Q: Which surface of the target does this binder cover? The target is a plasmid stabilization system protein from a termite gut metagenome, and the binder is an 83-residue minibinder.

Target sequence: MVVEWSDVAKDDLKQITRYLENNWSAKVVNKFARNMDKEVDRITLFPCAFPVVHRKKDVRSCDVRRCVVSKINSIYYSVKENTILILAIIDNRQSSSPYT

Starting binder: MEEKEPTEEEAKEYAKEAEEFRKALEELKGKVSEKDLEELEELLEIAPRIIKKLKSAAVFYLWMMKLIRREIERLKREAAKNQ

Modelled complex:
């Protein structure tokens, strides 16, 4: 499986990084990275193991799945053929996510 | 315990890897979308800035570089496909 990052997911990462830079210790920043790396690896090994939270509506879209990374963040992703597309990294406490 | 500052040798290796990635992005100009290149260039600026500011953030740095490497390899495959 090949992992790709959407423009939205890269932008989410940039925003999270700015926040972490200004508000958190190296220990917290490193733990975030370990958790992300671990769960992206799990998605790669078991791409269909995590719950579908948004079903596709046509052939151009794919089911959206949610992998809970920690109490704070989730990875939203889709699987198409041999590609895992990371769609977003969203704060679990955010109630207005377009994928929930 | 794992929140160590990089050694001088490690810092040199980090700078070398970052420069190699900048070179790879330069070689992809005109072969893939400018937006894809700009996104990766921005990510490539973030990781060294974080480790400079939070000197023990090596795990985060290495994770970011792993992500950037994967995206560079994807763009290289796209460039080859468009040839």
């Amino acid at each position: 499986m090949v992992v790709e990052w959407s423009d939205v997911a890269k932008d989410d990462l940039k925003q999270i990084t700015r926040y972490l830079e200004n508000n958190w210790s190296a220990k917290v920043v490193n733990k975030f990275a370990r958790n992300m790396d671990k769960e992206v690896d799990r998605i790669t090994l078991f791409p269909c193991a995590f719950p579908v939270v948004h079903r596709k509506k046509d052939v151009r879209s794919c089911d959206v799945r949610r992998c809970v990374v920690s109490k704070i963040n989730s990875i939203y992703y889709s699987v198409k053929e041999n590609t895992i597309l990371i769609l977003a990294i969203i704060d679990n406490r955010q109630s207005s996510s377009p994928y929930t | 315990m794992e929140e160590k500052e990089p050694t001088e040798e490690e810092a040199k290796e980090y700078a070398k890897e970052a420069e190699e990635f900048r070179k790879a992005l330069e070689e992809l100009k005109g072969k893939v979308s400018e937006k894809d290149l700009e996104e990766l260039e921005e990510l490539l600026e973030i990781a060294p800035r974080i480790i400079k500011k939070l000197k023990s953030a090596a795990v985060f740095y290495l994770w970011m570089m792993k992500l950037i490497r994967r995206e560079i390899e994807r763009l290289k495959r796209e460039a080859a496909k468009n040839q």

A: It covers two target helices and a strand, where hydrophobic residues such as Trp5, Leu13 and Phe32 lie among charged ones such as Lys10, Lys14 and Arg34. The binder mainly uses its second and third helices, the loop between them and its N-terminal tail. All structures and outcomes here are computed rather than measured.

Q: Each candidate alters the incumbent, the best binder so far. What happens to binding if we go with leucine 54 to phenylalanine?

A: Predicted binding gets much weaker. The binder's Leu54 sits in the loop between helices, against target Ala26, and with phenylalanine no reliable complex emerges. The ring may not fit this turn.

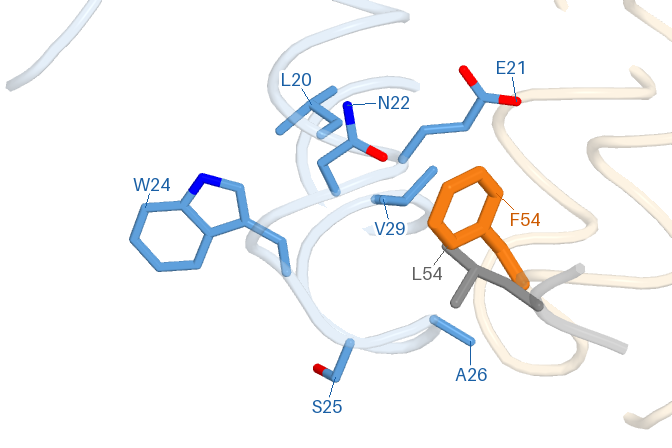
Leucine 54 to phenylalanine, overlaid on the incumbent's pose near target Ala26, with the old side chain gray, the new one orange and target residues blue. The close-ups each come from a single predicted structure, whose polar contacts are dashed; the text counts only contacts that most of the models share.

Q: Does alanine 58 to glutamate leave binding unchanged?

A: No, predicted binding goes down. Ala58, early in the binder's third helix, only grazes target Asn30, yet the candidate cannot be placed with confidence. That faint contact does not explain the loss.

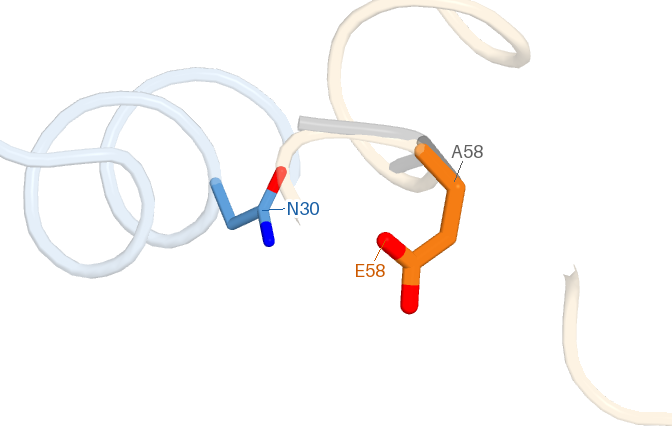
Alanine 58 to glutamate, beside target Asn30.

Q: What does leucine 67 to valine do to binding?

A: It strengthens predicted binding, and this candidate becomes the incumbent. Both side chains rest on target Trp5 from the third helix, while binder Glu42 gains packing against target Lys14. A smaller hydrophobic residue may let the helices settle better.

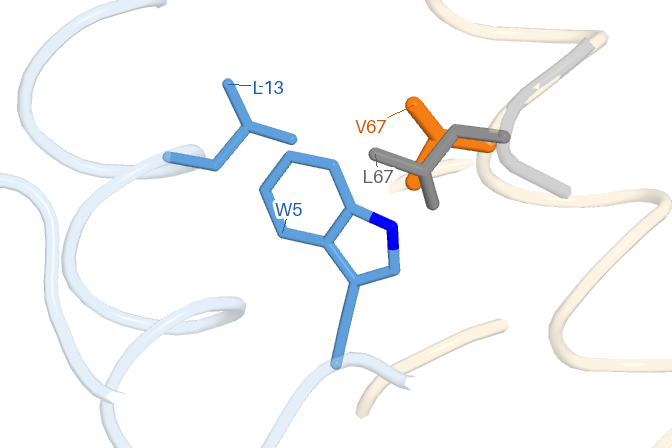
Leucine 67 to valine, with target Trp5 and Leu13.

Q: What happens if we go with tryptophan 63 to valine?

A: Modelled binding falls sharply. From the third helix, binder Trp63 spans target Trp5, Leu13, Phe32, Ala33, Met36 and Asp37. Valine leaves no dependable pose, probably because it is too small to cover this largely hydrophobic patch.

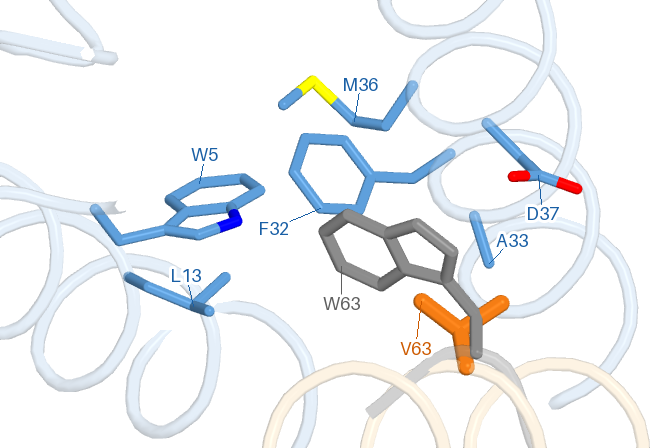
Tryptophan 63 to valine, overlaid on the incumbent's pose near target Trp5, Phe32 and Met36.

Q: Does aspartate 36 to glutamate leave binding unchanged?

A: No, it is predicted to go down. In the binder's second helix, Asp36 lies near the like charge of target Asp7, whereas glutamate forms a salt bridge with target Lys10. Binder Lys66 also gains packing on target Asp37, but binder Trp63 loses its contact with target Trp5, which may outweigh both gains.

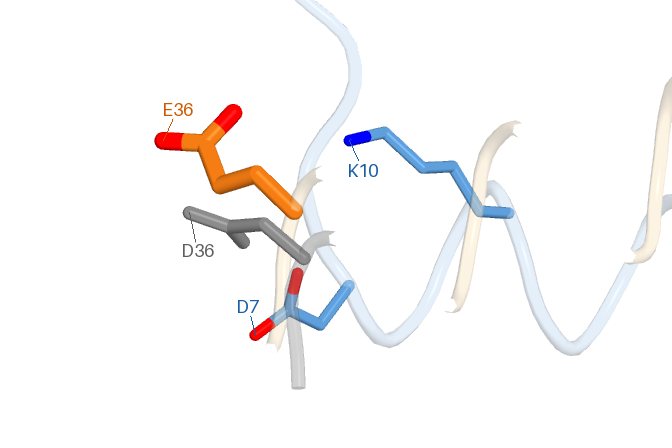
Aspartate 36 to glutamate, with target Asp7 and Lys10.

Q: What does glutamate 3 to valine do to binding?

A: It greatly weakens predicted binding. Glu3, in the binder's tail, lies against target Lys27, hydrogen-bonds to Asn30 and forms a salt bridge with Arg34. Valine's side chain can make neither polar interaction, which may be why the binder's placement becomes uncertain.

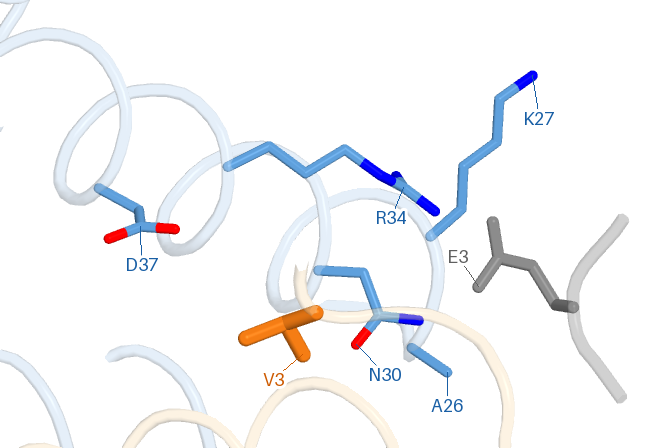
Glutamate 3 to valine, overlaid on the incumbent's pose near target Lys27, Asn30 and Arg34.

Q: What happens with alanine 58 to serine plus glutamate 71 to aspartate?

A: Binding is expected to get much weaker, and no reliable complex is found. Binder Ala58 only brushes target Asn30, but Glu71, farther along the third helix, packs against target Trp5, hydrogen-bonds to its backbone and pairs with target Lys10. Aspartate may be too short for that, though the two replacements cannot be separated.

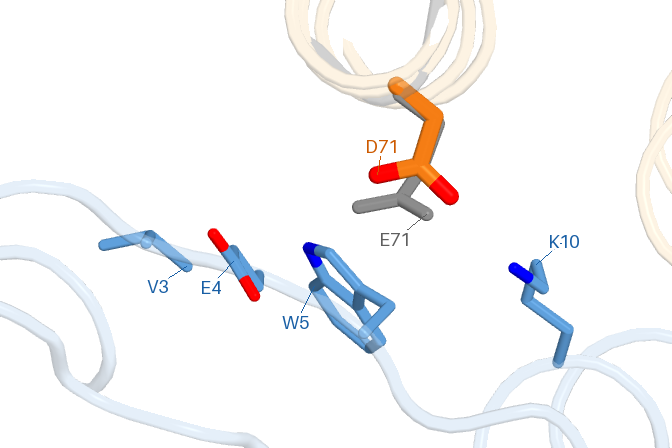
Glutamate 71 to aspartate, overlaid on the incumbent's pose near target Trp5 and Lys10.

Q: Does isoleucine 46 to methionine, with arginine 77 to proline, leave binding unchanged?

A: No, computed binding drops steeply. In the second helix, methionine keeps isoleucine's contacts with target Lys14 and Thr17 and adds Arg18. Proline loses arginine's light touch on target Val2 and Glu4, and binder Glu3 loses its hydrogen bond to target Asn30. Proline may disrupt the third helix, but its effect is not isolated.

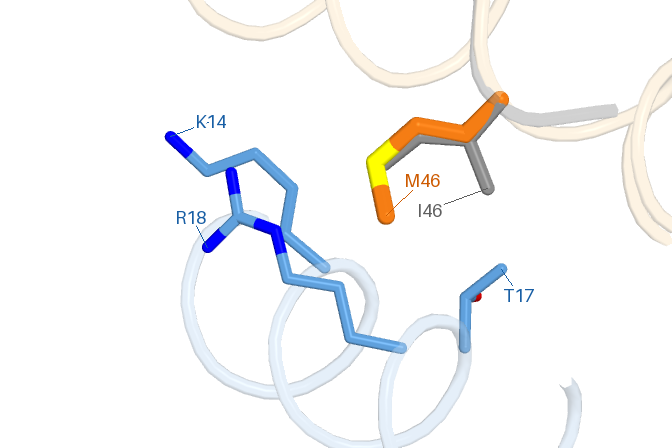
Isoleucine 46 to methionine, with target Lys14, Thr17 and Arg18.

Q: What does leucine 54 to methionine do?

A: It weakens predicted binding severely. Leucine's contact with target Ala26 gives way to an uncertain pose. Since methionine and phenylalanine are both hydrophobic, this binder loop seems to depend on leucine's particular shape.

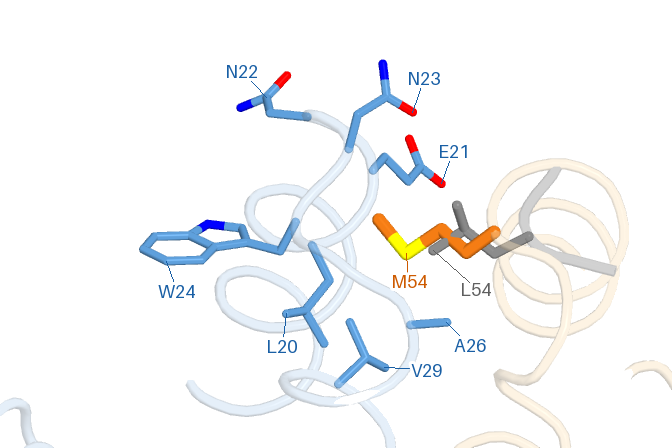
Leucine 54 to methionine, near target Leu20, Ala26 and Val29.

Q: What happens if we go with isoleucine 46 to leucine?

A: Predicted binding improves, making this the incumbent. Leucine keeps the packing on target Lys14 and Thr17 and reaches Arg18, while binder Phe60 gains contact with target Leu20. Moving the branch outward may suit the nonpolar stems of the target's lysine and arginine.

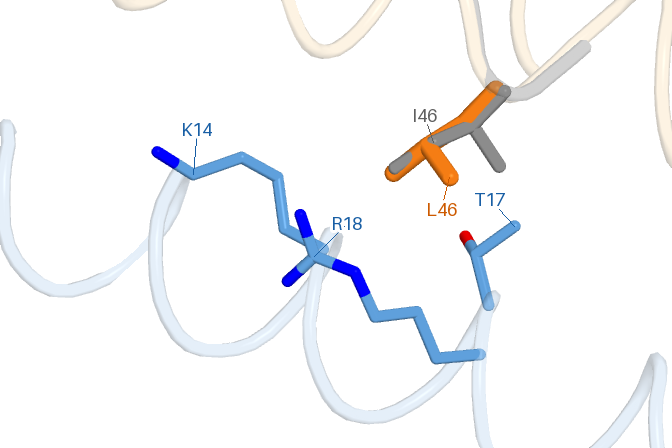
Isoleucine 46 to leucine, with target Lys14, Thr17 and Arg18.

Q: Does arginine 49 to asparagine, with tryptophan 63 to asparagine, leave binding unchanged?

A: No, modelled binding goes far down, with no trustworthy pose. Arg49, in the binder's second helix, pairs with target Glu21, although it lies near the like charge of target Arg18. The candidate gives up both that positive charge and the broad ring of binder Trp63. Losing the ring could suffice, judging by valine there, but each share is unknown.

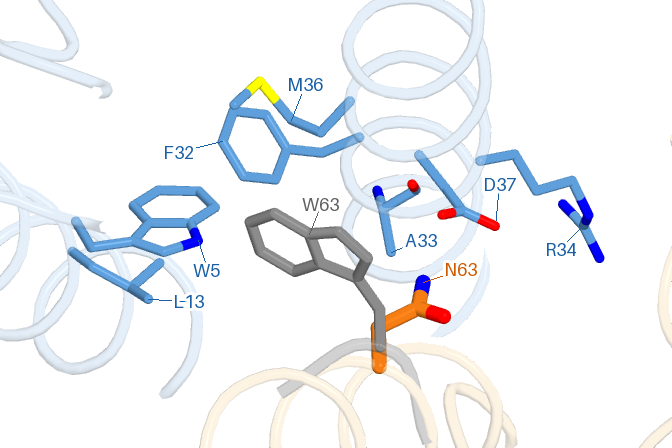
Tryptophan 63 to asparagine, overlaid on the incumbent's pose near target Trp5, Phe32 and Met36.

Q: What does proline 6 to leucine do to binding?

A: Nothing notable; predicted binding holds steady, and the incumbent stays. Neither residue makes lasting contact with the target from the tail. Elsewhere, binder Arg49 gains packing on target Glu21, and binder Ala57 loses it on target Ala26.

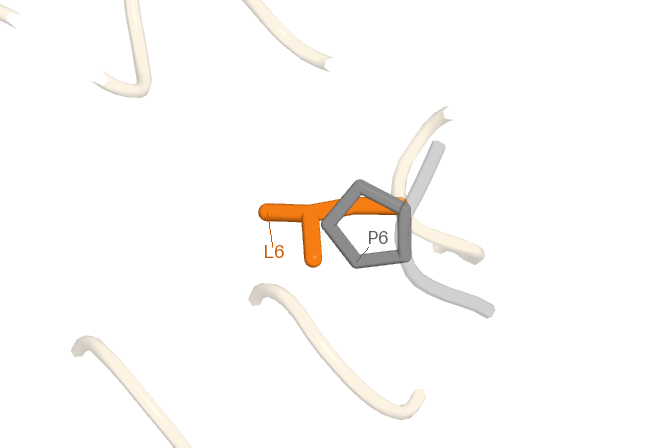
Proline 6 to leucine, with no target residue close enough to draw.

Q: What happens with alanine 57 to threonine plus glutamate 71 to serine?

A: Expected binding gets much weaker, and the complex is no longer well defined. Threonine may crowd the spot where Ala57, in the binder's loop, meets target Ala26. Serine lacks the reach and charge that glutamate offers target Trp5 and Lys10. Either replacement could be responsible.

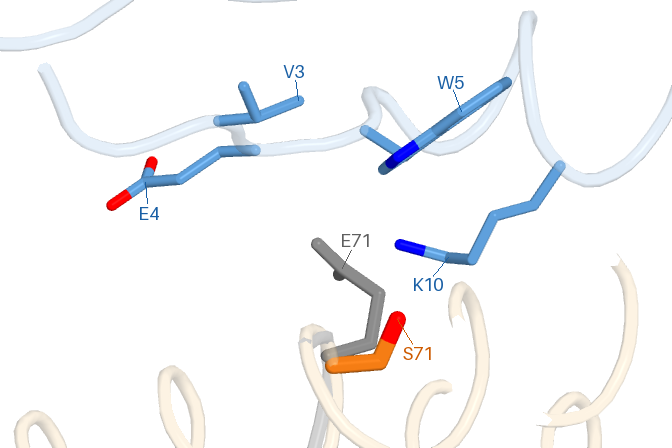
Glutamate 71 to serine, overlaid on the incumbent's pose near target Trp5 and Lys10.

Q: Does valine 67 to serine leave binding unchanged?

A: No, predicted binding falls a long way. Valine lies against target Trp5, whereas serine yields no convincing pose. The position seems to favor something smaller than leucine, provided it still offers enough hydrophobic surface.

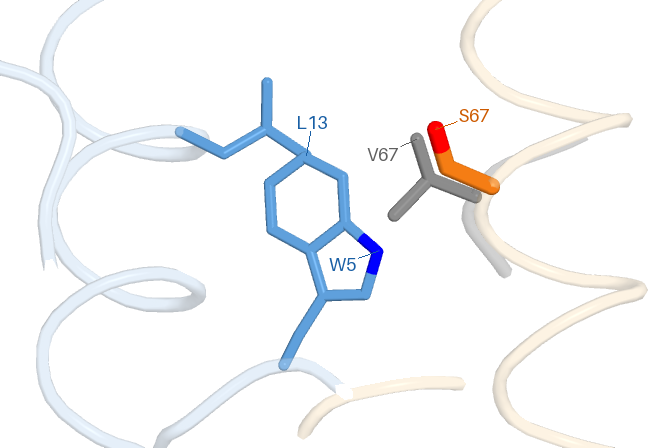
Valine 67 to serine, with target Trp5 and Leu13.

Q: What do serine 56 to aspartate and tryptophan 63 to phenylalanine do together?

A: They greatly weaken computed binding. Binder loop position 56 keeps its backbone hydrogen bond to target Asn30. Phenylalanine retains much of tryptophan's packing but misses target Leu13 and Phe32. Binder Leu43 and Ala57 also lose target Leu13 and Ala26, respectively. The smaller ring plausibly underfills the patch, though aspartate may contribute.

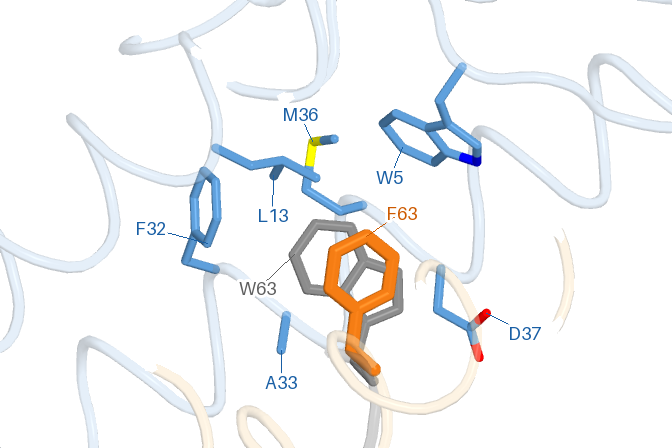
Tryptophan 63 to phenylalanine, with target Trp5, Leu13, Phe32 and Met36.

Q: What happens if we go with phenylalanine 60 to arginine?

A: Predicted binding gets far weaker. Phe60, in the binder's third helix, nestles among target Thr17, Leu20, Val29, Phe32 and Ala33, with a backbone hydrogen bond to Asn30. Arginine leaves the placement uncertain, probably because burying a charge in these mostly nonpolar surroundings is costly.

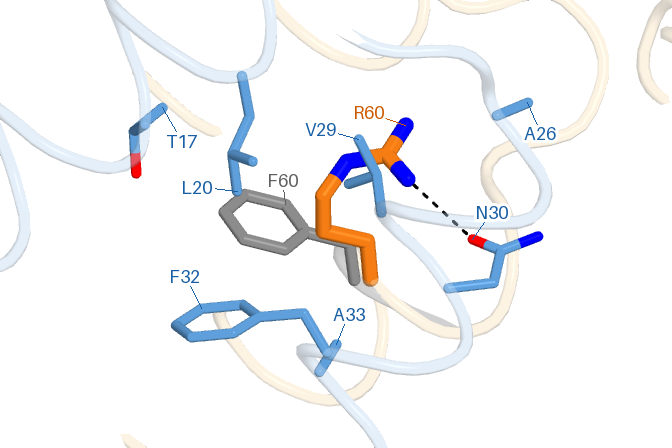
Phenylalanine 60 to arginine, with target Thr17, Leu20, Val29 and Phe32.

Q: Does glutamate 39 to aspartate, with alanine 58 to lysine, leave binding unchanged?

A: No, predicted binding goes up, and both replacements enter the incumbent. In the second helix, aspartate keeps the packing on target Lys10 and the salt bridge to Lys14, and now packs against Lys14 too. However, it lies near target Asp7 as well as Asp11. Binder Lys58, like alanine, only skims target Asn30. These mixed contacts do not reveal which replacement helps.

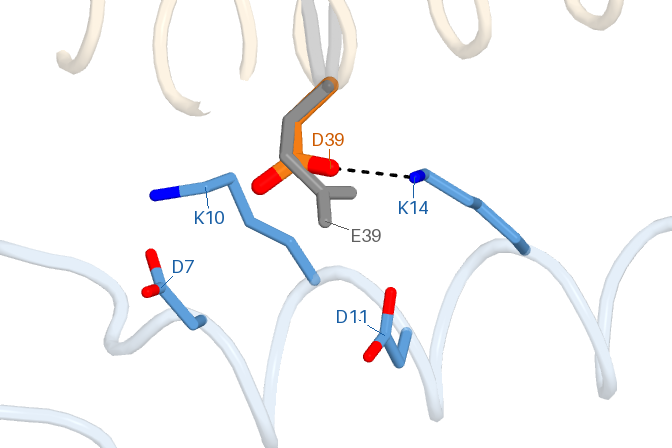
Glutamate 39 to aspartate, with target Asp7, Lys10, Asp11 and Lys14.

Q: What do glutamate 3 to phenylalanine and aspartate 39 to glutamate do?

A: They sharply weaken modelled binding. Phenylalanine still lies against target Lys27 and Asn30 but loses the hydrogen bond to Asn30 and the salt bridge to Arg34. Binder Glu39 keeps its salt bridge with target Lys14 but no longer packs against it. The tail's lost polar contacts are a likely cause, though both replacements may matter.

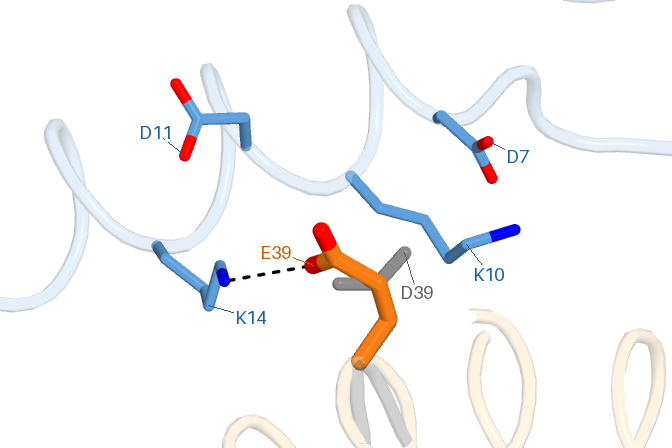
Aspartate 39 to glutamate, with target Asp7, Lys10, Asp11 and Lys14.

Q: What happens with glutamate 3 to tryptophan plus serine 56 to glutamine?

A: Binding is predicted to get weaker. Tryptophan keeps only the contact with target Lys27, giving up Asn30 and Arg34. Glutamine preserves the loop's backbone hydrogen bond to target Asn30, but binder Ala57 loses target Ala26. Bulk seems a poor substitute for glutamate's polar contacts, although neither replacement is isolated.

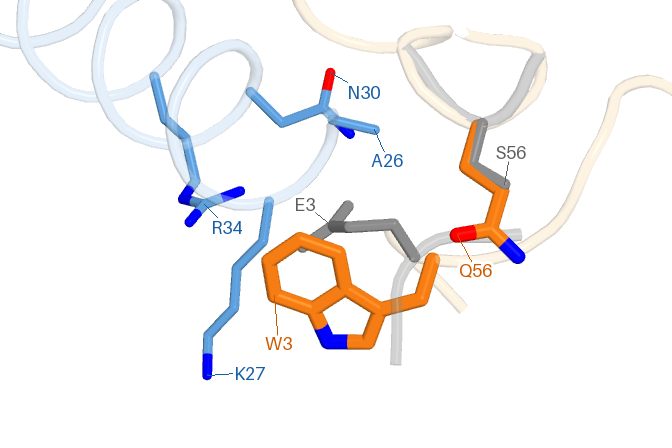
Glutamate 3 to tryptophan and serine 56 to glutamine, with target Ala26, Lys27, Asn30 and Arg34.

Q: Which candidate ranks highest overall?

A: The one combining leucine 67 to valine, isoleucine 46 to leucine, glutamate 39 to aspartate and alanine 58 to lysine. Its predicted binding is far better than the starting binder's, and its interface is modelled with confidence.

Final binder: MEEKEPTEEEAKEYAKEAEEFRKALEELKGKVSEKDLEDLEELLELAPRIIKKLKSAKVFYLWMMKVIRREIERLKREAAKNQ

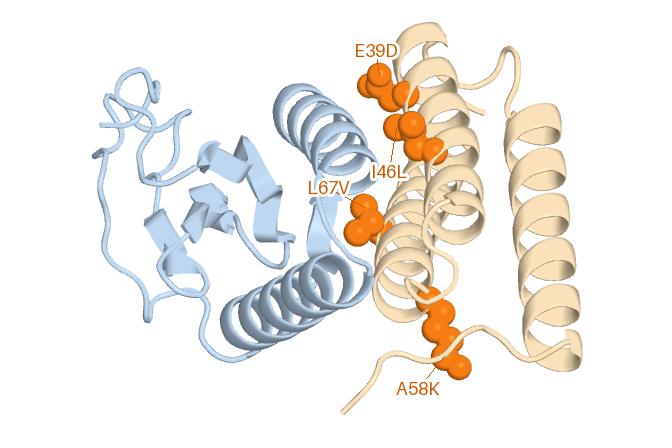
The whole final complex, with the target pale blue, the binder pale orange and side chains that differ from the start as orange spheres.

Q: So what does this target want from a binder?

A: The predictions favor a hydrophobic center on the binder's third helix: Phe60 against target Leu20, Val29 and Phe32, Trp63 across the patch from target Trp5 to Met36, and a compact Val67 beside target Trp5. They also favor leucine at binder positions 46 and 54.

Around that center, they favor acidic binder residues facing the target's positive charges: Glu3 for target Arg34 and nearby Asn30, Glu71 for target Lys10 and the Trp5 backbone, and Asp39 for target Lys14. The evidence at binder positions 39 and 71 comes only from paired replacements, with Asp39 arriving alongside Lys58.

On the binder, the predictions argue against shrinking Trp63, putting arginine at 60 or serine at 67, placing glutamate at 36 or 58, and trading Glu3 for a hydrophobic residue. Even a new salt bridge can accompany weaker predicted binding when central packing is lost.